Designing a minibinder against the ribosomal silencing factor RsfS

The binder covers a surface of bacterial RsfS where strands bearing hydrophobic and acidic side chains meet a helical stretch rich in aromatic and other nonpolar residues, with loops along the rim. The binder has 66 residues and lies against this surface mainly through its second and third helices and the loop leading into helix 2. All structures and binding changes here are computational predictions, unconfirmed by measurement.

Target sequence: MLELVRNSLEDDKAEDIVVIELAGKSSIADYMVIASGNSNRMVSAMSDHLLRGLKAAGMKSIIAEGKDRGDWVLVDAGDVVVHLFRPEVRAFYNLEKMWGLELPESAQPFASKEA

Starting binder: SLSEEMEELAKELLSAEIESGPPRGAYYNMKIIAEIVEKIEDEEEREKAAKKVIKQLKELIEKVRQ

The two are predicted to dock like this:
């Protein structure tokens, strides 16, 4: 599932892809993925492509929110939670703050930036 | 308790997102972080992290309501 998400975002030229590995640390999801698109239309298109790919792979319970506005789209595929942002909206909410330096080392998941 | 305060603020954040219209993305993020914090074994580290989570929850609620 993670590789399907990565490939979809990379094919669509998403920017600043961050993958946070949660397996063993959280029961809610195995991965959180955060990425940017340079326009509302690009963010919406990336979300549509991702949803089509997840459905084609047999995922049945996918929640997607925010596609109409395209400044922030949440895709919850159970094991993978994806945030697609406009860069300015990403900076404003700064969800990544807690994943960086705010958690103690013993609680930090593995995070990787994928270009 | 700090655990109860995190839960109440997470519910408030969820309500703010539903009312104000962004996706529930901040709620999802903070629910996962709160779960991880609750699993910290060292009490002092857990309380310190929980206070940071509470601060971030309050900031996110304010941002969502803007």
């Amino acid at each position: 599932m993670l590789e399907l998400v990565r490939n979809s975002l990379e094919d669509d030229k998403a920017e600043d892809i961050v993958v946070i590995e949660l397996a063993g640390k959280s029961s809610i999801a195995d991965y959180m993925v955060i990425a940017s698109g340079n326009s509302n239309r690009m963010v919406s298109a990336m979300s549509d492509h991702l949803l089509r790919g997840l459905k084609a792979a047999g995922m049945k319970s996918i929640i997607a929110e925010g596609k109409d506005r395209g400044d922030w789209v949440l895709v919850d595929a159970g094991d993978v939670v994806v945030h697609l942002f406009r860069p300015e909206v990403r900076a404003f909410y700064n969800l990544e703050k807690m994943w960086g330096l705010e958690l103690p080392e013993s609680a930090q998941p593995f995070a990787s930036k994928e270009a | 308790s700090l655990s109860e305060e995190m839960e109440e603020l997470a519910k408030e954040l969820l309500s703010a997102e539903i009312e104000s219209g962004p996706p529930r993305g901040a709620y999802y993020n903070m629910k996962i972080i709160a779960e991880i914090v609750e699993k910290i074994e060292d009490e002092e580290e857990r309380e310190k992290a929980a206070k940071k989570v509470i601060k971030q929850l309050k900031e996110l609620i304010e941002k969502v309501r803007q």

Each variant is made from, and compared with, the best design so far, called the template. Residues belong to the binder unless labelled as the target's.

1. Q: What is the expected binding outcome of N29L with K63E? A: Likely much impaired. In the template, N29 hydrogen-bonds to target W99 and the backbone of target L95, while K63 bonds to the backbone of target F92. Neither new side chain can donate such bonds, but the variant cannot be placed reliably on the target, and neither replacement can be blamed alone.

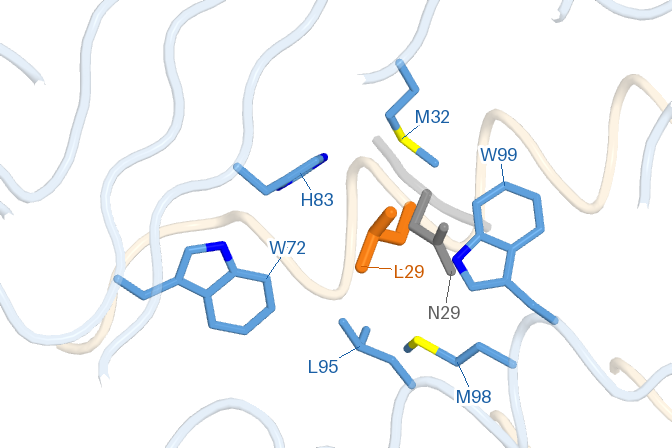
N29L near target M32, L95 and W99, with the old side chain gray, the new one orange and target residues blue. Here and below, any dashes link polar atoms that lie close in one sampled model; the description keeps to bonds found in a majority of the models.

2. Q: Does N29D disrupt association with the target? A: Yes, severe disruption is predicted. This helix 2 residue keeps its bond to target W99 and gains one to target H83, but leaves target L95. Nearby, R24 loses its backbone bond to target E65. In this template, the new bond may not repay a partly buried charge and a loosened loop.

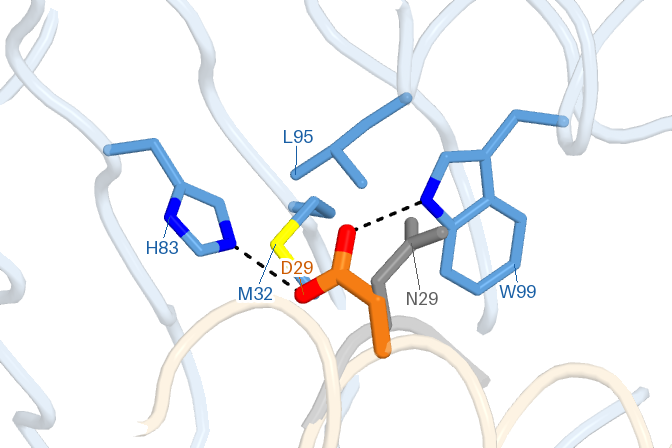
N29D with target M32, H83, L95 and W99.

3. Q: Does the I36M variant lose affinity? A: No, predicted affinity is preserved. Both side chains reach from helix 2 to target K25 and W99, and methionine trades target A107 for P109. One nonpolar contact seems to stand in for another, and the template is unchanged.

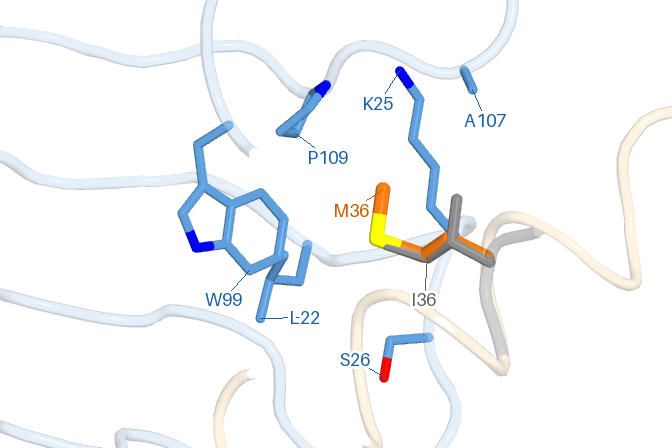
I36M with target K25, W99, A107 and P109.

4. Q: Briefly, Q56D and binding? A: It is predicted to impair it. Both residues rest against target M98 from helix 3, so the contacts do not explain the decline. A charge beside that nonpolar side chain may be costly.

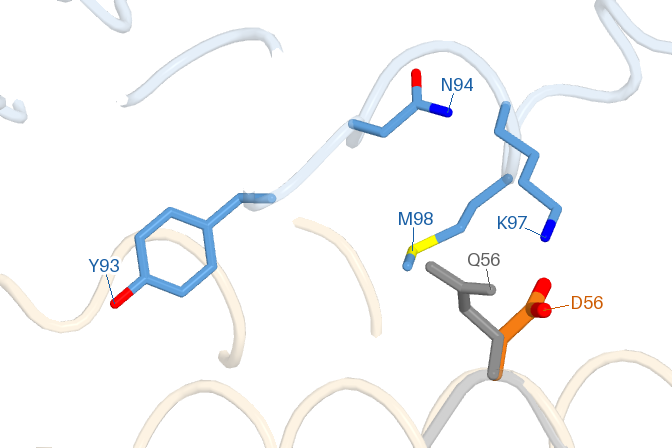
Q56D with target Y93, N94, K97 and M98.

5. Q: Does P23A raise, lower or preserve binding? A: It sharply lowers predicted binding. In the loop before helix 2, proline lies against target E65, W72 and L74, whereas alanine only grazes the first of these. The ring probably supplies both packing surface and a fixed loop shape.

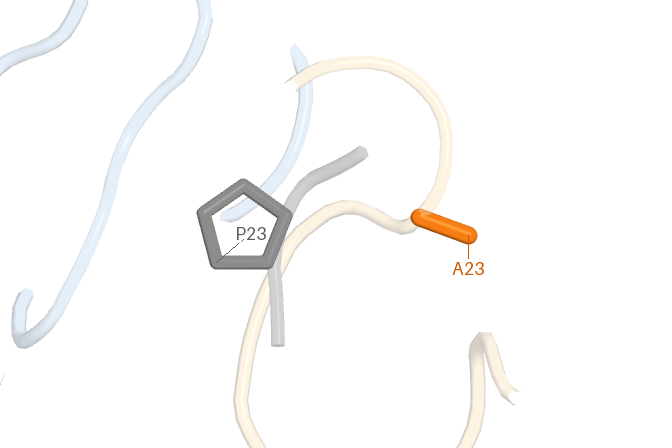
P23A, with the old binder laid onto the new pose and no target residue near enough to draw.

6. Q: How is A26V expected to bind relative to the template? A: Likely far more weakly. Early in helix 2, alanine just brushes target W72 and L95. Valine presses against target W72 and Y93, while E35 loses target I28 and K63 loses target Y93. The added bulk may shift how the binder sits.

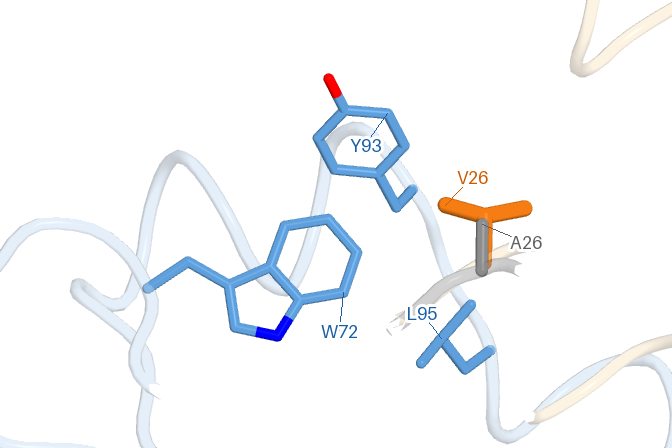
A26V with target W72, Y93 and L95.

7. Q: Does Y28K disrupt association? A: No, association is predicted to improve. On helix 2, tyrosine hydrogen-bonds to target D76 and lies against target L74 and V81. Lysine keeps the valine contact and forms a salt bridge with the aspartate, suggesting that charge pairing is worth more here than aromatic surface. This variant becomes the template.

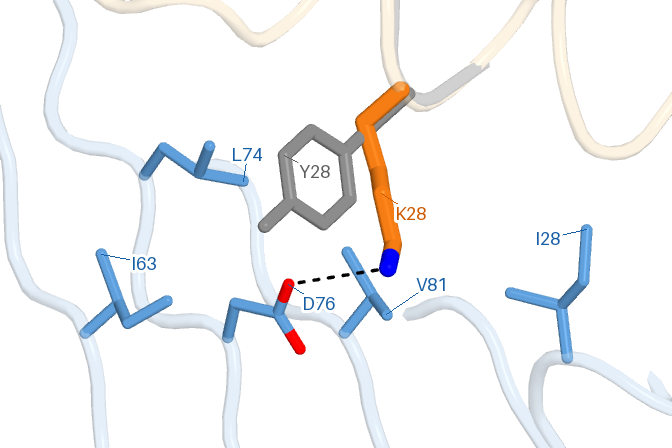
Y28K with target L74, D76 and V81.

8. Q: Does N29D lose affinity on the template carrying K28? A: Yes, a large loss is computed. Aspartate again exchanges target L95 for H83. R24 loses its salt bridge to target E65, and K63 parts from target Y93, so accommodating the aspartate again appears to cost contacts elsewhere.

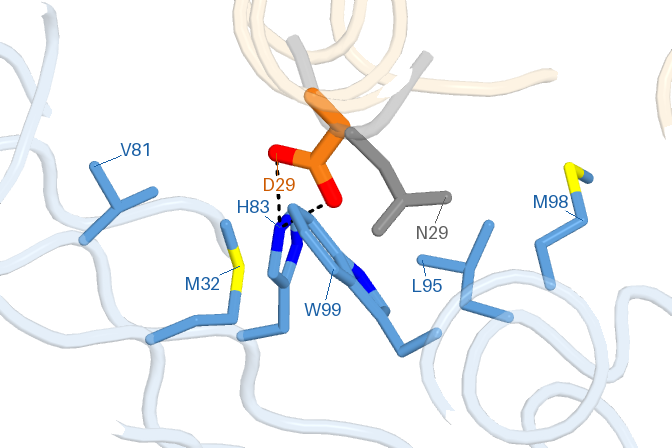
N29D with target M32, H83, L95 and W99.

9. Q: Briefly, G25F and binding? A: It greatly impairs modelled binding. Glycine, at the start of helix 2, sits lightly against target W72, L74 and H83. Phenylalanine finds no firm contact, while P23 loses target L74 and N29 loses target L95. There is probably no room for the ring.

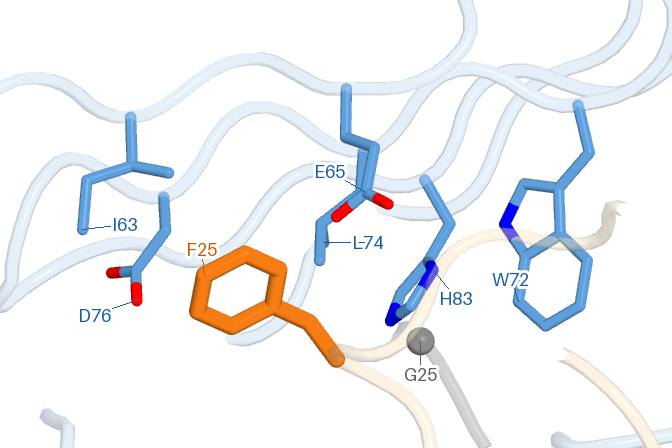
G25F with target W72, L74 and H83.

10. Q: Does G25A raise, lower or preserve binding? A: It lowers predicted binding greatly. Alanine does settle against target W72 and L74, but P23 loses those same partners. Even a methyl group seems enough to lift the neighbouring loop away.

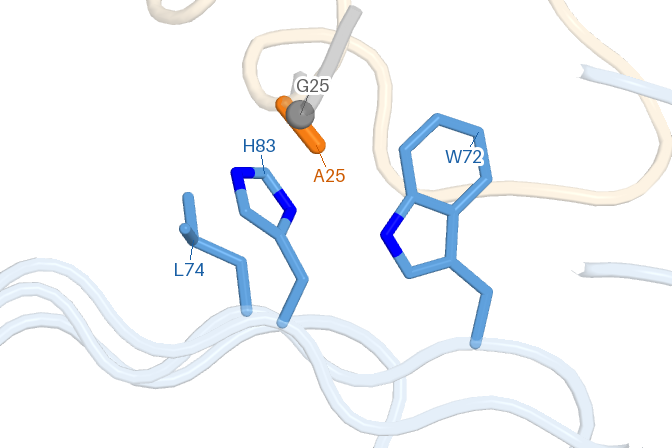
G25A with target W72, L74 and H83.

11. Q: What binding outcome is expected for N29F? A: Likely much impaired. Phenylalanine contacts target M32, L95 and W99 but gives up asparagine's hydrogen bond to the tryptophan. P23 also comes away from target E65, W72 and L74. Despite its nonpolar lining, this site appears to suit a small polar residue.

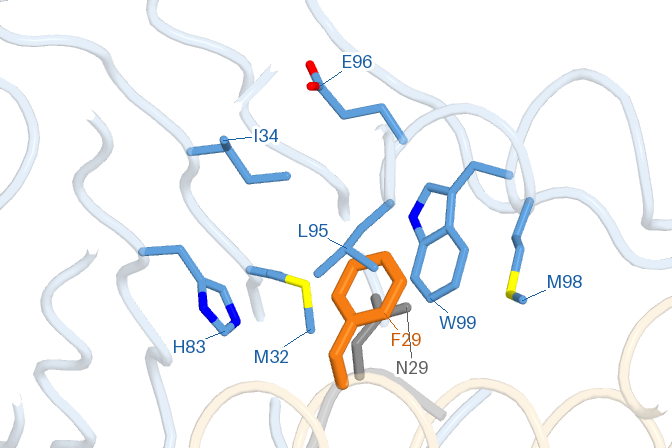
N29F with target M32, H83, L95 and W99.

12. Q: Does P22I with N29D disrupt association? A: No, the pair is predicted to promote it. In the loop, I22 keeps proline's contact with target W72 and adds target Y93. D29 hydrogen-bonds to target H83 and W99, and this time R24 keeps its hold on target E65. Since N29D alone fares far worse on the same template, P22I makes the difference, perhaps by steadying the loop. Whether aspartate beats asparagine alongside I22 is untested. Both replacements enter the template.

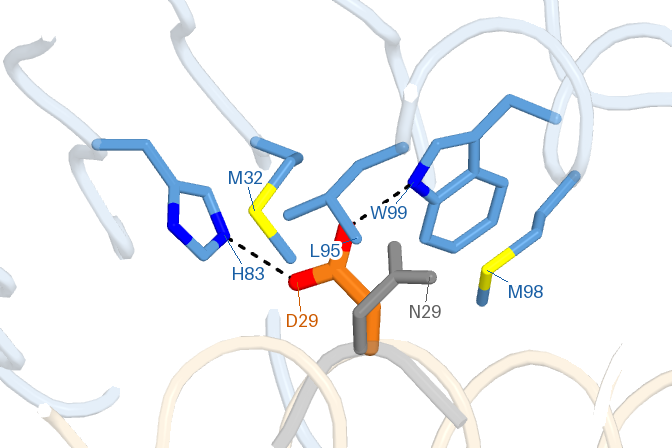
N29D with target M32, H83, M98 and W99.

13. Q: Does the K52E variant lose affinity? A: No, computed affinity is about the same. Lysine on helix 3 bonds to the backbone of target E102, whereas glutamate merely skims target L101. That bond at the rim apparently contributes little. The template keeps K52.

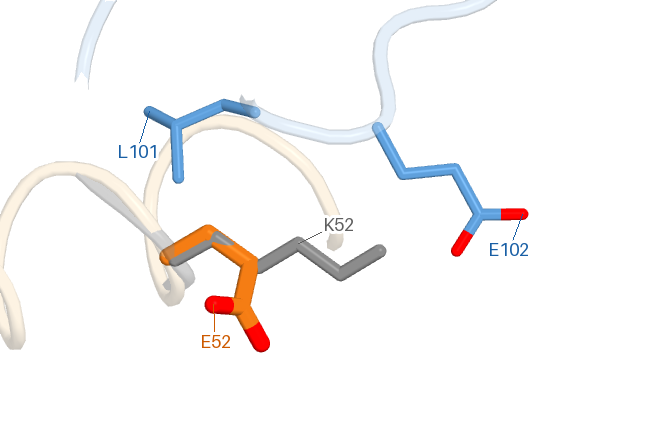
K52E with target L101 and E102.

14. Q: Briefly, I32W and binding? A: Severe impairment is predicted. In the middle of helix 2, isoleucine fits against target L22, I28 and W99. Tryptophan leaves target I28 and reaches target A29, M32 and V81, but E35 loses its hydrogen bonds to target S27. The large ring may wedge the helix away from that target loop.

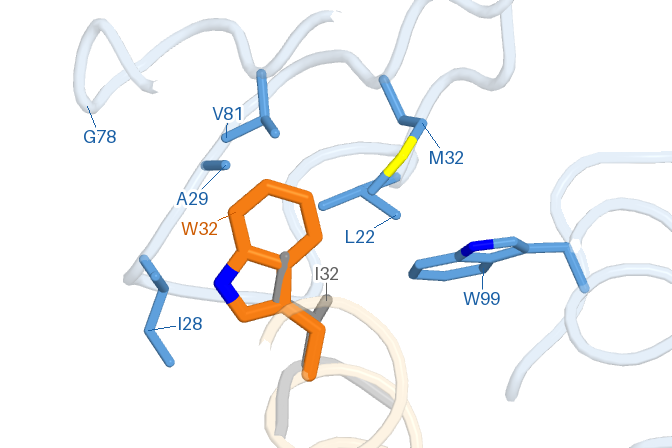
I32W with target L22, I28, M32, V81 and W99.

15. Q: Does E17Q with I22L raise, lower or preserve binding? A: It lowers expected binding by a wide margin. Position 17 on helix 1 stays at the fringe of target W72, and leucine meets target W72 and Y93 as isoleucine does. The contacts do not explain the loss, and the effects of lost charge and altered branching cannot be separated.

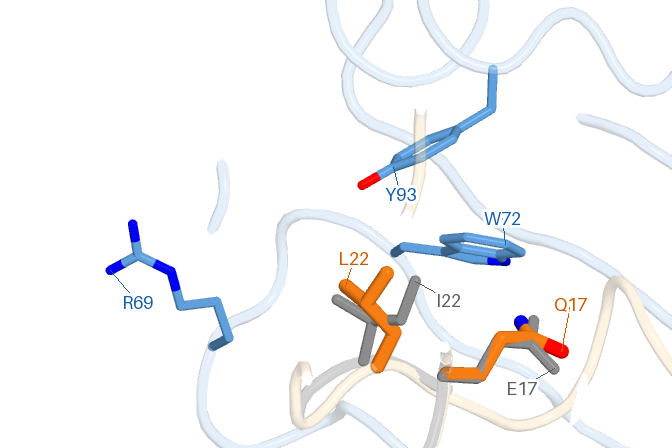
I22L and E17Q with target R69, W72 and Y93.

16. Q: How is I33L expected to bind relative to the template? A: Likely better. Both side chains extend from helix 2 onto target M98 and W99, so no new partner accounts for the gain. Leucine may fit them more closely, and it generally favors a helix more than isoleucine does. The replacement joins the template.

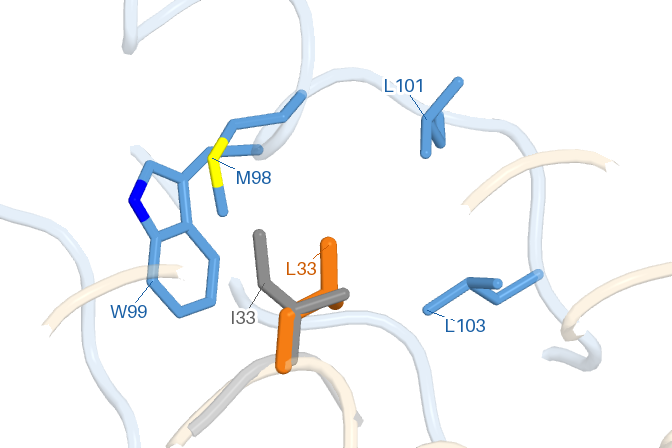
I33L with target M98, W99, L101 and L103.

17. Q: Does A26M disrupt association? A: Yes, weaker association is predicted. Methionine makes fuller contact than alanine, against target W72, Y93 and L95, but I22 loses target W72 and Q56 loses target M98. As with valine, a larger residue here seems to displace other contacts.

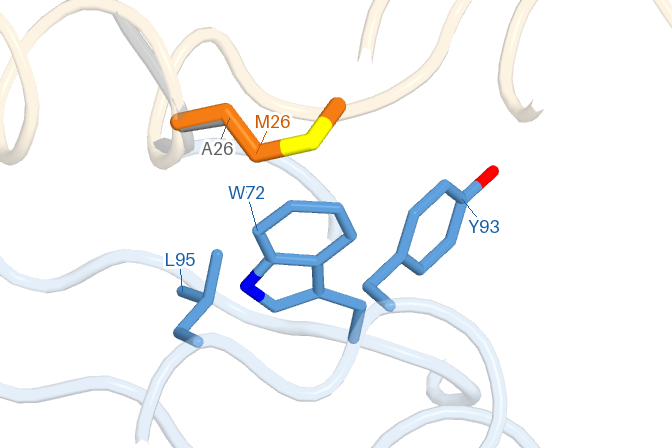
A26M with target W72, Y93 and L95.

18. Q: Does the variant with I32G and K39E lose affinity? A: Yes, predicted affinity falls steeply. Glycine makes a backbone bond to target S26 but gives up the packing against target L22, I28 and W99. At the end of helix 2, K39 only grazes target K25, S26 and S27, and glutamate has no lasting contact. The emptied hydrophobic site is a plausible cause, though neither replacement is tested alone.

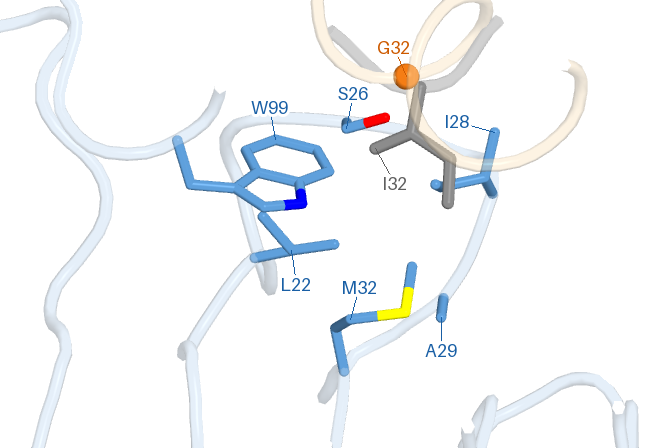
I32G with target L22, S26, I28 and W99.

The best design overall is variant 16, which carries P22I, Y28K, N29D and I33L. It is predicted to bind far better than the starting design, and its interface is modelled with confidence.

Final binder: SLSEEMEELAKELLSAEIESGIPRGAYKDMKILAEIVEKIEDEEEREKAAKKVIKQLKELIEKVRQ

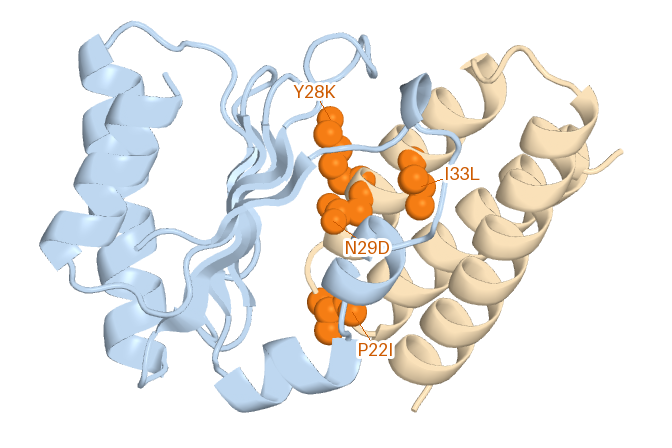
The whole final complex, with the target pale blue, the binder pale orange and side chains that differ from the start as orange spheres.

The predictions favor an interface carried by helix 2 and the loop before it. Around target W99, they favor medium-sized aliphatic side chains, with isoleucine at 32 and leucine at 33. Beside these, they favor lysine at 28 to pair with target D76 and a small hydrogen-bonding residue at 29, where aspartate does well only in the company of I22. In the loop, I22 and P23 cover target W72 while R24 pairs with target E65. Farther along, E35 bonds to target S26 and S27, and glutamine is preferred to aspartate at 56. Positions 36 and 52 tolerate the replacements tried.

The predictions disfavor anything larger than glycine at 25 or alanine at 26, removal of the proline at 23, and large aromatic rings at 29 or 32. On this surface, added bulk often gains a local contact at the expense of others, so each replacement is best judged by what happens across the whole interface.